Student: The target is trimethylguanosine synthase from Agaricomycotina: MPENTDDGPATGSVQSATTDASHPSHRNKRRKVETPDQEVNKYDASHLVPRYTDQSEVPEHLRKYFSQRTRYFSLYDNGCLLDEEGWYSVTPEKMADQIAERCRCDTILDAFCGVGGNAIAFAKTCNRVIALDTSPVRLALARHNAAVYGVADRIEFILADYLDFARSYINRSPSSRRIDVVFLSPPWGGPAYLLGSPTKGSAESTEEQQHPEYSLSSILPIPGDELFRLSRGISRNIAYFLPRNSNLSEISALVPSEKDGDPEAEKVEIEEEWMGNKLKALTCYFGGLAGGQEHLF

The starting minibinder is: MDFDDKTTLKIDVQAPGEEALSILRLLRELFAEDEEEEEDFEELEEKAEEAAEEGKDVRLIMELEQEVEDEDEE

A model of the two together, with the target as the first chain:
């Protein structure tokens, strides 16, 4: 089928979904989709996922999460949207707000922003929020949700792979600008994370009554200690959102210990994240985010 | 060689011109190392600024190359 021209003389037409093409970045092709009618509507993503307003509409496997919807987004009834993964993984709003208070800074990077729960909270306490995700749909939902909260213009939503972003950042000599805090909420490996991480060798946890502990080696897309080290190339100030059953020795091993006499020894502060009376997660604060280390900012 | 030894940061954002301009300025701040790259970003920023003045959306498509460099190879 012949493809349409980009409307050679005209603008504003969508074109073939071609990927690259012969048109390198000789100027980075630019394409217009359409002019929004109103600012409120320019981020509307309601056509991408179902929005449930009543329990009877909700698929059975999501009903438990839907019943908690206003804990995830207090403005859910104002039009917030979640995809299926978002229902399972969004940080509840009160937790996100608590984390945002601890992370108050000029520029924060939300490395795995999902449907925007943390990014929206960071927009309340940080001057600039960079929010990354690899899913075009989730990023559109995050932007939509941020608009429901009135903070979409305070967040830079970028479709990018965090690993590529971080490696590119580290391999260049950035000017005097910096990212003050990196927030890491990587995937934990699905609902089975509560069963603990399989330990190869298993010599470490033999004999003691089995307590399912989550090993950072199960973090995706790369093991959690590697993810941390990569992120330390961007900033010393890391907030790491981790399973409630994480191995605490592995967490403290991410930084040099005072017991070793290391002149760069530092402490980590671990915050329990509760929803009601259920412990849901840990947020681990490193660098200047940890209490008593504010001078490391 | 370039297949496995090279990583490209890919950015594909469809956004109002003001948002695209803000993203481009951020990316220039974080990644531009030399005058040529600064000029590349400035050219894109001019286009986003024009779109912002007209209240239009743009699609920002960028690939930033990253590699472990050996300075004399090129």
């Amino acid at each position: 089928m012949p493809e349409n021209t980009d409307d050679g003389p005209a603008t504003g037409s969508v074109q073939s979904a071609t990927t690259d093409a012969s048109h390198p970045s000789h100027r980075n092709k630019r394409r217009k989709v359409e002019t929004p009618d109103q600012e409120v509507n320019k981020y509307d993503a309601s056509h991408l996922v179902p929005r449930y307003t009543d329990q009877s509409e909700v698929p059975e496997h999501l009903r438990k999460y839907f019943s908690q919807r206003t804990r995830y987004f207090s403005l859910y009834d104002n039009g917030c949207l979640l995809d299926e993964e978002g229902w399972y993984s969004v940080t509840p709003e009160k937790m996100a707000d608590q984390i945002a208070e601890r992370c108050r800074c000029d520029t924060i990077l939300d490395a795995f922003c999902g449907v925007g729960g943390n990014a929206i909270a960071f927009a309340k306490t940080c001057n600039r929020v960079i929010a990354l995700d690899t899913s075009p749909v989730r990023l559109a939902l995050a932007r939509h949700n941020a608009a429901v909260y009135g903070v979409a213009d305070r967040i830079e939503f970028i479709l990018a792979d965090y690993l590529d972003f971080a490696r590119s950042y580290i391999n260049r000599s950035p000017s005097s600008r910096r990212i003050d805090v990196v927030f890491l909420s990587p995937p934990w490996g699905g609902p089975a994370y509560l069963l603990g991480s399989p330990t190869k060798g298993s010599a470490e946890s033999t004999e003691e009554q089995q307590h399912p502990e989550y090993s950072l080696s199960s973090i995706l897309p790369i093991p959690g200690d590697e993810l941390f080290r990569l992120s330390r190339g961007i900033s010393r100030n890391i907030a790491y959102f981790l399973p409630r059953n994480s191995n605490l020795s592995e967490i403290s091993a991410l930084v040099p210990s005072e017991k070793d006499g290391d002149p760069e020894a530092e402490k980590v502060e671990i915050e329990e994240e509760w929803m009601g009376n259920k412990l849901k997660a840990l947020t681990c604060y490193f660098g200047g985010l940890a209490g008593g280390q504010e001078h490391l900012f | 060689m370039d297949f496995d030894d090279k990583t490209t940061l890919k950015i594909d954002v469809q956004a109002p011109g003001e948002e695209a301009l803000s993203i481009l300025r951020l990316l220039r701040e974080l990644f531009a190392e030399d005058e040529e790259e600064e000029e590349d970003f400035e050219e894109l920023e001019e286009k986003a600024e024009e779109a912002a003045e007209e209240g239009k959306d743009v699609r920002l498509i960028m690939e930033l190359e990253q590699e472990v460099e050996d300075e004399d190879e090129e």

Tutor: Every structure and change in binding discussed here is a computed prediction, not a measurement.

Student: What happens with Leu26 to Ala, Glu37 to Phe and Asp57 to His in the binder?

Tutor: This candidate ranks about level with the start, which remains our template, the best design so far. In the first helix, Ala26 keeps the target's Glu156 but no longer reaches Ile130. In the second, Phe37 rests against the target's Arg172, replacing a salt bridge. Strand position 57 makes no lasting contact either way. The binder shifts, and gains such as its Leu27 meeting the target's Ile158 may offset the losses.

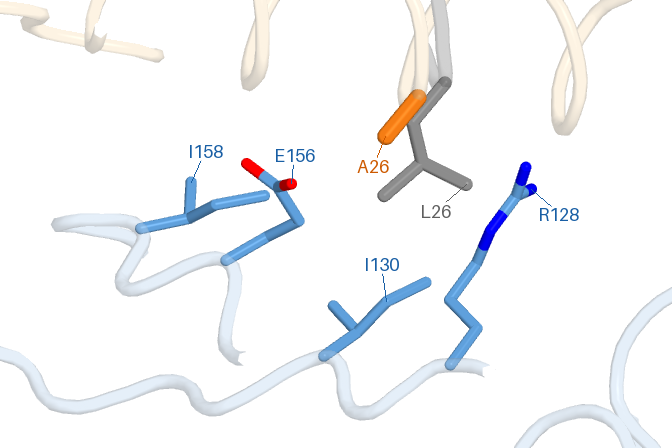
Leu26 to Ala near the target's Ile130 and Glu156, with the old side chain gray, the new one orange and target residues blue. Each close-up shows one of several predicted models, with close polar atoms joined by dashes; some don't hold up in repeat predictions, and the text doesn't count them.

Student: What about Thr7 to Val, Glu65 to Thr and Gln66 to Ala?

Tutor: Predicted affinity increases, and this becomes the template. Val7, in the first strand, gains contact with the target's Arg167. In the second strand, Thr65 preserves a backbone hydrogen bond to the target's Arg172, while Ala66 trades Ser168 for Asn171 and Arg172. Small, less polar side chains may fit this edge of the site better, though no single edit can take the credit.

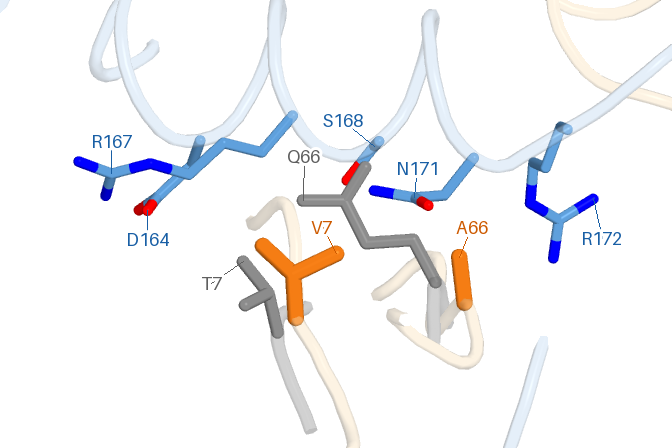
Gln66 to Ala and Thr7 to Val near the target's Arg167, Asn171 and Arg172, with the old binder laid onto the new pose.

Student: And Glu46 to Phe?

Tutor: The modelled interaction gets weaker. Neither side chain at this second-helix position holds a contact with the target, so although the binder moves, the contacts don't explain the loss.

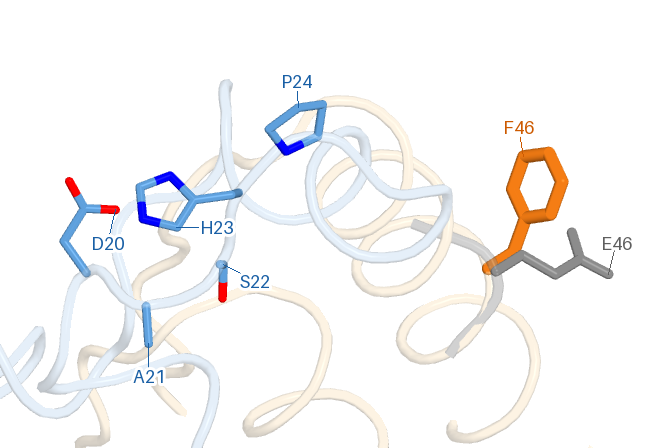
Glu46 to Phe, with the target's Asp20 through Pro24.

Student: How does Ile11 to Gly fare?

Tutor: It is predicted to diminish binding sharply. Ile11, in the first strand, lies against the target's Ile158, whereas glycine only grazes Leu159. The binder's Ile23 loses its hold on Ile158 too. Glycine removes a hydrophobic side chain and adds flexibility, so it may also loosen the strand.

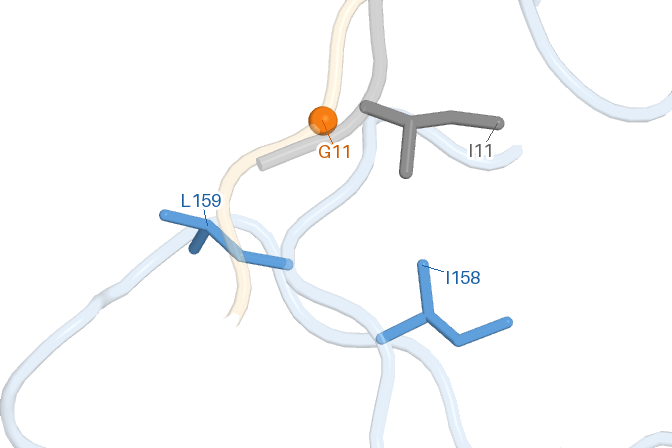
Ile11 to Gly beside the target's Ile158 and Leu159.

Student: Suppose we combine Leu30 to Trp, Glu49 to Thr and Glu63 to Tyr?

Tutor: That ranks much lower. Leu30, in the first helix, nestles against the target's Tyr169 and Ile179 and makes a backbone hydrogen bond to Arg177. Tryptophan adds Ile130 and Phe165 but loses that bond, and the binder's Ala66 leaves the target's Asn171. Helix position 49 stays out of contact, and strand position 63 loses only a faint touch. The large ring may push the binder out of place, though its effect isn't isolated.

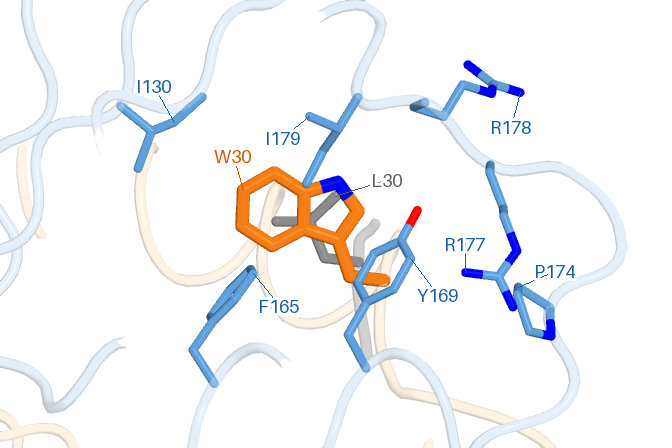
Leu30 to Trp among the target's Ile130, Phe165, Tyr169 and Ile179.

Student: What do Asp12 to Glu and Ile23 to Thr do?

Tutor: Together they are predicted to boost binding, and the template now carries both. In the first strand, Asp12 only brushes the target's Leu159, while Glu12 lies against it and forms a backbone-to-backbone hydrogen bond. In the first helix, Thr23 keeps contact with the target's Ile158 and adds hydrogen bonding to Glu156. Threonine offers both a methyl and a hydroxyl, which plausibly suits these nonpolar and charged neighbours. The binder's Ile11 loses contact with Ile158, so that contact alone seems not to explain the glycine result.

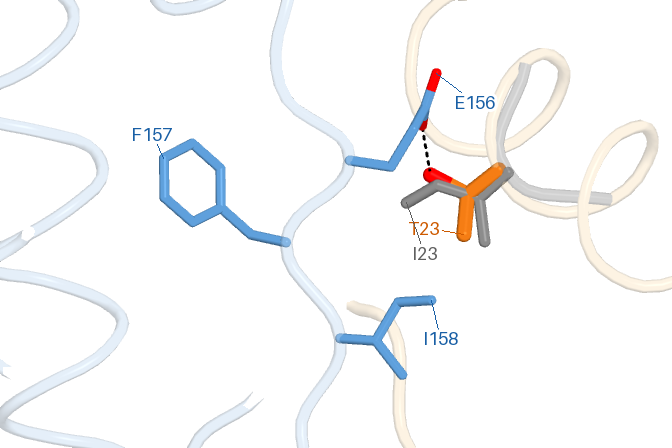
Ile23 to Thr beside the target's Glu156, Phe157 and Ile158.

Student: How about Leu30 to Glu with Glu69 to Tyr?

Tutor: Predicted affinity decreases steeply, and no reliable bound arrangement emerges. In the template, Leu30 meets the target's Phe165, Tyr169 and Ile179, and Glu69, in the third helix, makes a backbone hydrogen bond to the target's Asn171. Putting a charge into that hydrophobic patch is the likely problem, but Tyr69 could contribute.

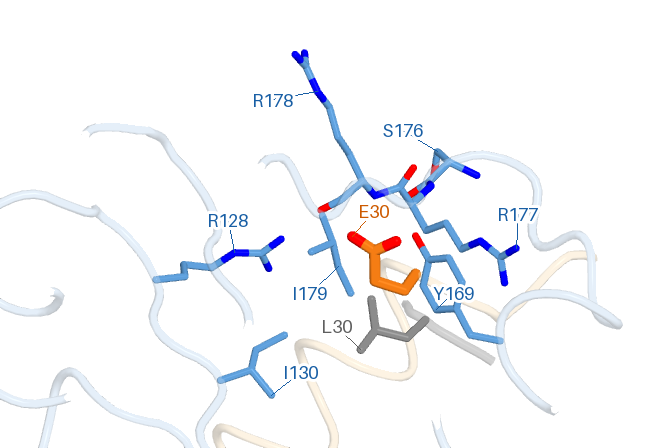
Leu30 to Glu near the target's Tyr169 and Ile179, with the variant laid onto the earlier design's pose.

Student: And Glu19 to Tyr with Phe31 to Leu, both in the first helix?

Tutor: The modelled interaction is essentially unchanged, so the template stays. Tyr19 keeps touching the target's Tyr43, moves its hydrogen bond from there to Lys42, and reaches Asp153. The smaller Leu31 holds the target's Tyr169 and Arg172 but gives up Phe165 and Ser168. The binder's Glu29 also loses its salt bridge to the target's Arg128. Gains and losses may cancel.

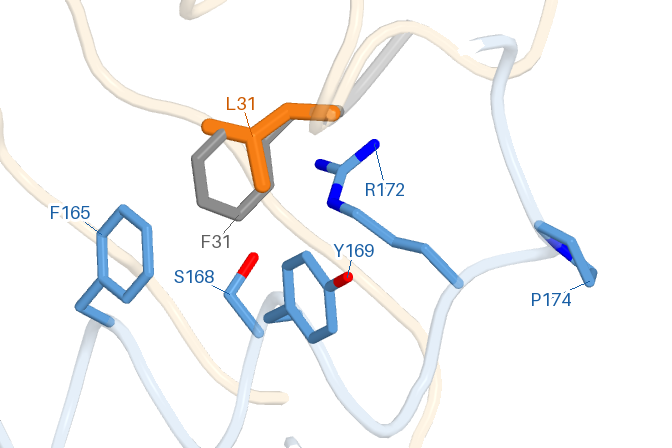
Phe31 to Leu near the target's Phe165, Ser168, Tyr169 and Arg172.

Student: What comes of Leu30 to Ile and Leu64 to Pro?

Tutor: The candidate ranks far lower. Ile30 keeps only the target's Tyr169, losing Phe165, Ile179 and the bond to Arg177. Isoleucine is hydrophobic too, but branches nearer the backbone, so shape may matter. Pro64 loses leucine's faint contact with the target's Ser168 and Arg172, and proline could distort the second strand. Either edit might be responsible.

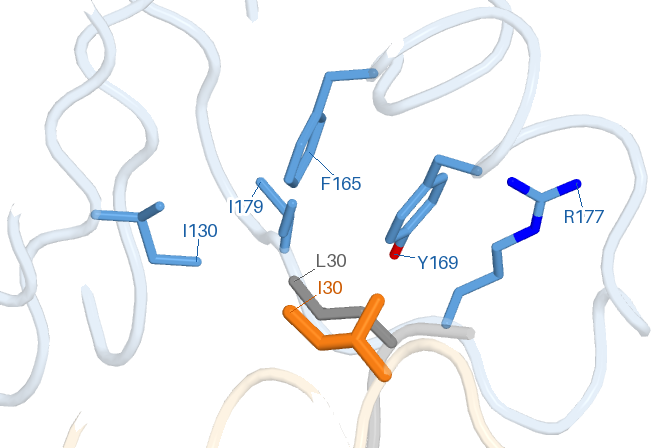
Leu30 to Ile near the target's Phe165, Tyr169, Arg177 and Ile179.

Student: Consider Glu12 to Phe, Leu30 to Glu and Glu33 to Asp.

Tutor: The modelled interaction gets much weaker, and the binder docks differently. Phe12 leaves the target's Leu159 for Gln98 and Glu271, pairing its backbone with Glu272 and Trp274. Glu30 finds no lasting partner, nor does Asp33, in a loop where glutamate meets the target's Arg172 and Ser173. The new contacts apparently cannot replace the original site.

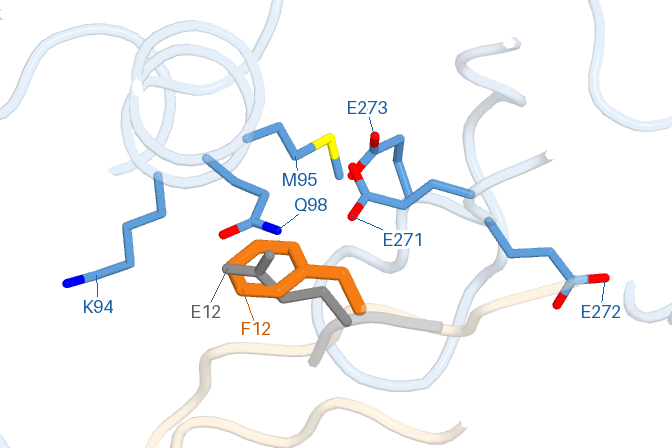
Glu12 to Phe near the target's Gln98, Glu271 and Glu272, with the old binder laid onto the new pose.

Student: What about Ala15 to Gln, Glu19 to Phe and Leu30 to Ile?

Tutor: These are predicted to diminish binding. Gln15, in the first strand, turns a faint touch on the target's Arg143 into a hydrogen bond. Phe19 meets the target's Tyr43 and Asp153, but its ring cannot keep the hydrogen bond to Tyr43. Ile30 touches Tyr169 and Ile179, again losing Phe165 and the Arg177 bond. The milder drop than before hints that Pro64 adds its own penalty, though the other edits differ too.

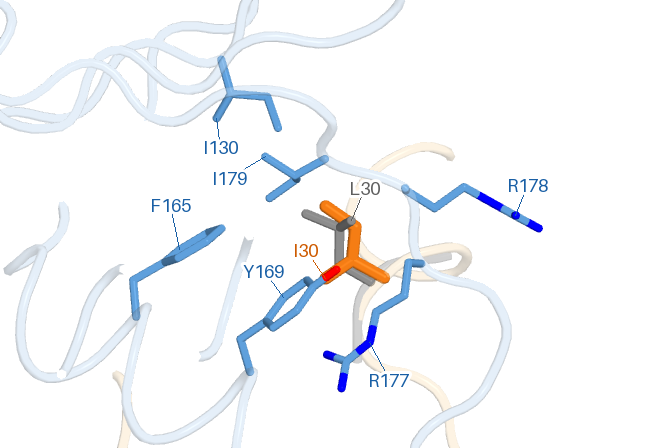
Leu30 to Ile with the target's Phe165, Tyr169, Arg177 and Ile179.

Student: And Phe3 to Glu?

Tutor: Predicted affinity holds about steady, and the template is kept. This loop position has no lasting target contact with either side chain, which probably explains its tolerance. The binder's Ile11 regains the target's Ile158 without evident benefit.

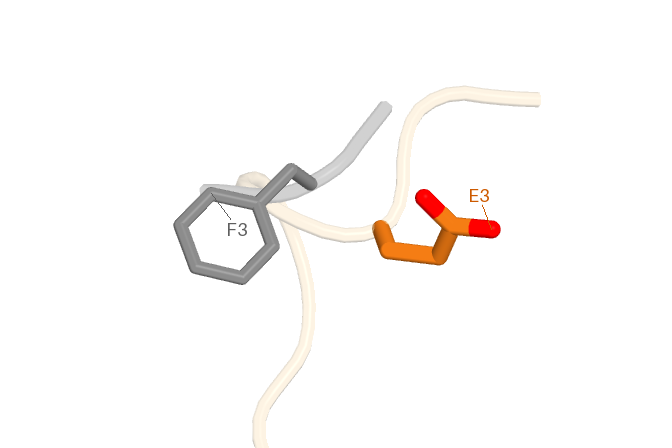
Phe3 to Glu, with no target residue close enough to be drawn.

Student: What does Glu19 to Asp do?

Tutor: It ranks higher and becomes the template. Both acids touch and hydrogen-bond to the target's Tyr43, so the contacts don't account for the gain. The binder shifts, and perhaps the shorter side chain makes the same bond with less flexibility to give up.

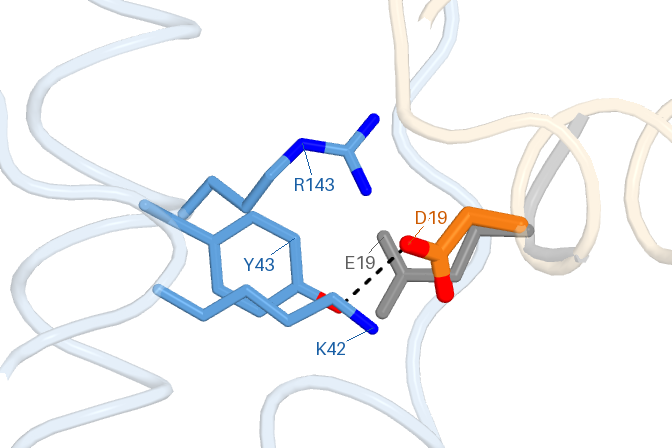
Glu19 to Asp near the target's Lys42, Tyr43 and Arg143, with the old binder laid onto the new pose.

Student: And Leu26 to His with Leu30 to Asp?

Tutor: Predicted affinity decreases greatly, with no dependable placement of the binder. In the template, Leu26 covers the target's Ile130 and Glu156, and Leu30 meets Tyr169 and Ile179. Both edits make this helix face more polar. Since the Ala26 candidate holds level and both Glu30 candidates fall sharply, Asp30 is the likelier cause.

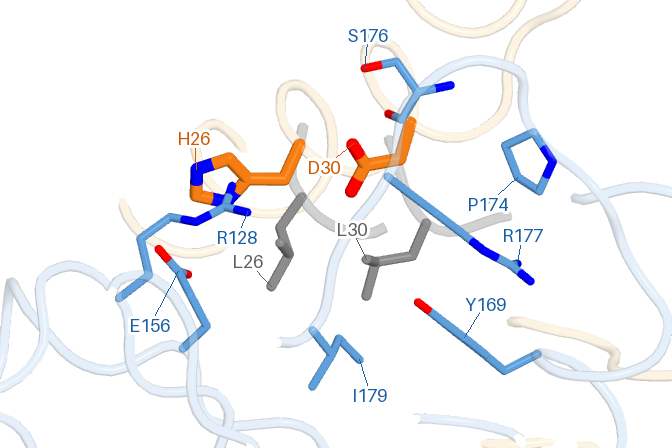
Leu30 to Asp and Leu26 to His near the target's Glu156, Tyr169 and Ile179, with the variant laid onto the earlier design's pose.

Student: Which design comes out best overall?

Tutor: The one carrying Thr7 to Val, Asp12 to Glu, Glu19 to Asp, Ile23 to Thr, Glu65 to Thr and Gln66 to Ala. It ranks far higher than the start, and its interface is predicted with confidence.

Its sequence is: MDFDDKVTLKIEVQAPGEDALSTLRLLRELFAEDEEEEEDFEELEEKAEEAAEEGKDVRLIMELTAEVEDEDEE

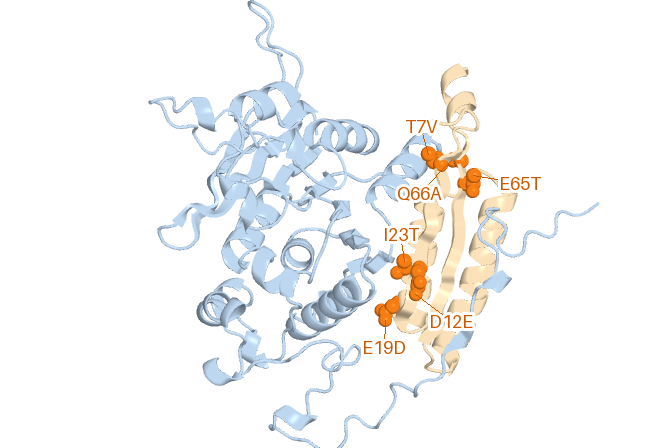
The whole final complex, with the target pale blue, the binder pale orange and side chains that differ from the start as orange spheres.

Student: So what does this target want from a binder?

Tutor: The predictions favor a hydrophobic centre, with the binder's Leu9, Leu26, Leu27, Leu30 and Phe31 covering the target's Ile130, Ile158, Phe165, Tyr169 and Ile179. Leucine looks best at binder position 30: every candidate replacing it ranks lower, though each carries other edits. Positions 26 and 31 seem more forgiving.

Around that centre, they favor short polar binder side chains: Asp19 for the target's Tyr43, and Ser22 and Thr23 for its Glu156. Glu12 pairs its backbone with the target's Leu159, while the binder's Glu29 and Glu37 form salt bridges to the target's Arg128 and Arg172. The compact Val7, Thr65 and Ala66 are favored as a group along the target's Arg167 to Arg172.

In the binder, the predictions argue against glycine at 11, phenylalanine at 46, an acid, a bulky ring or isoleucine at 30, and probably proline at 64.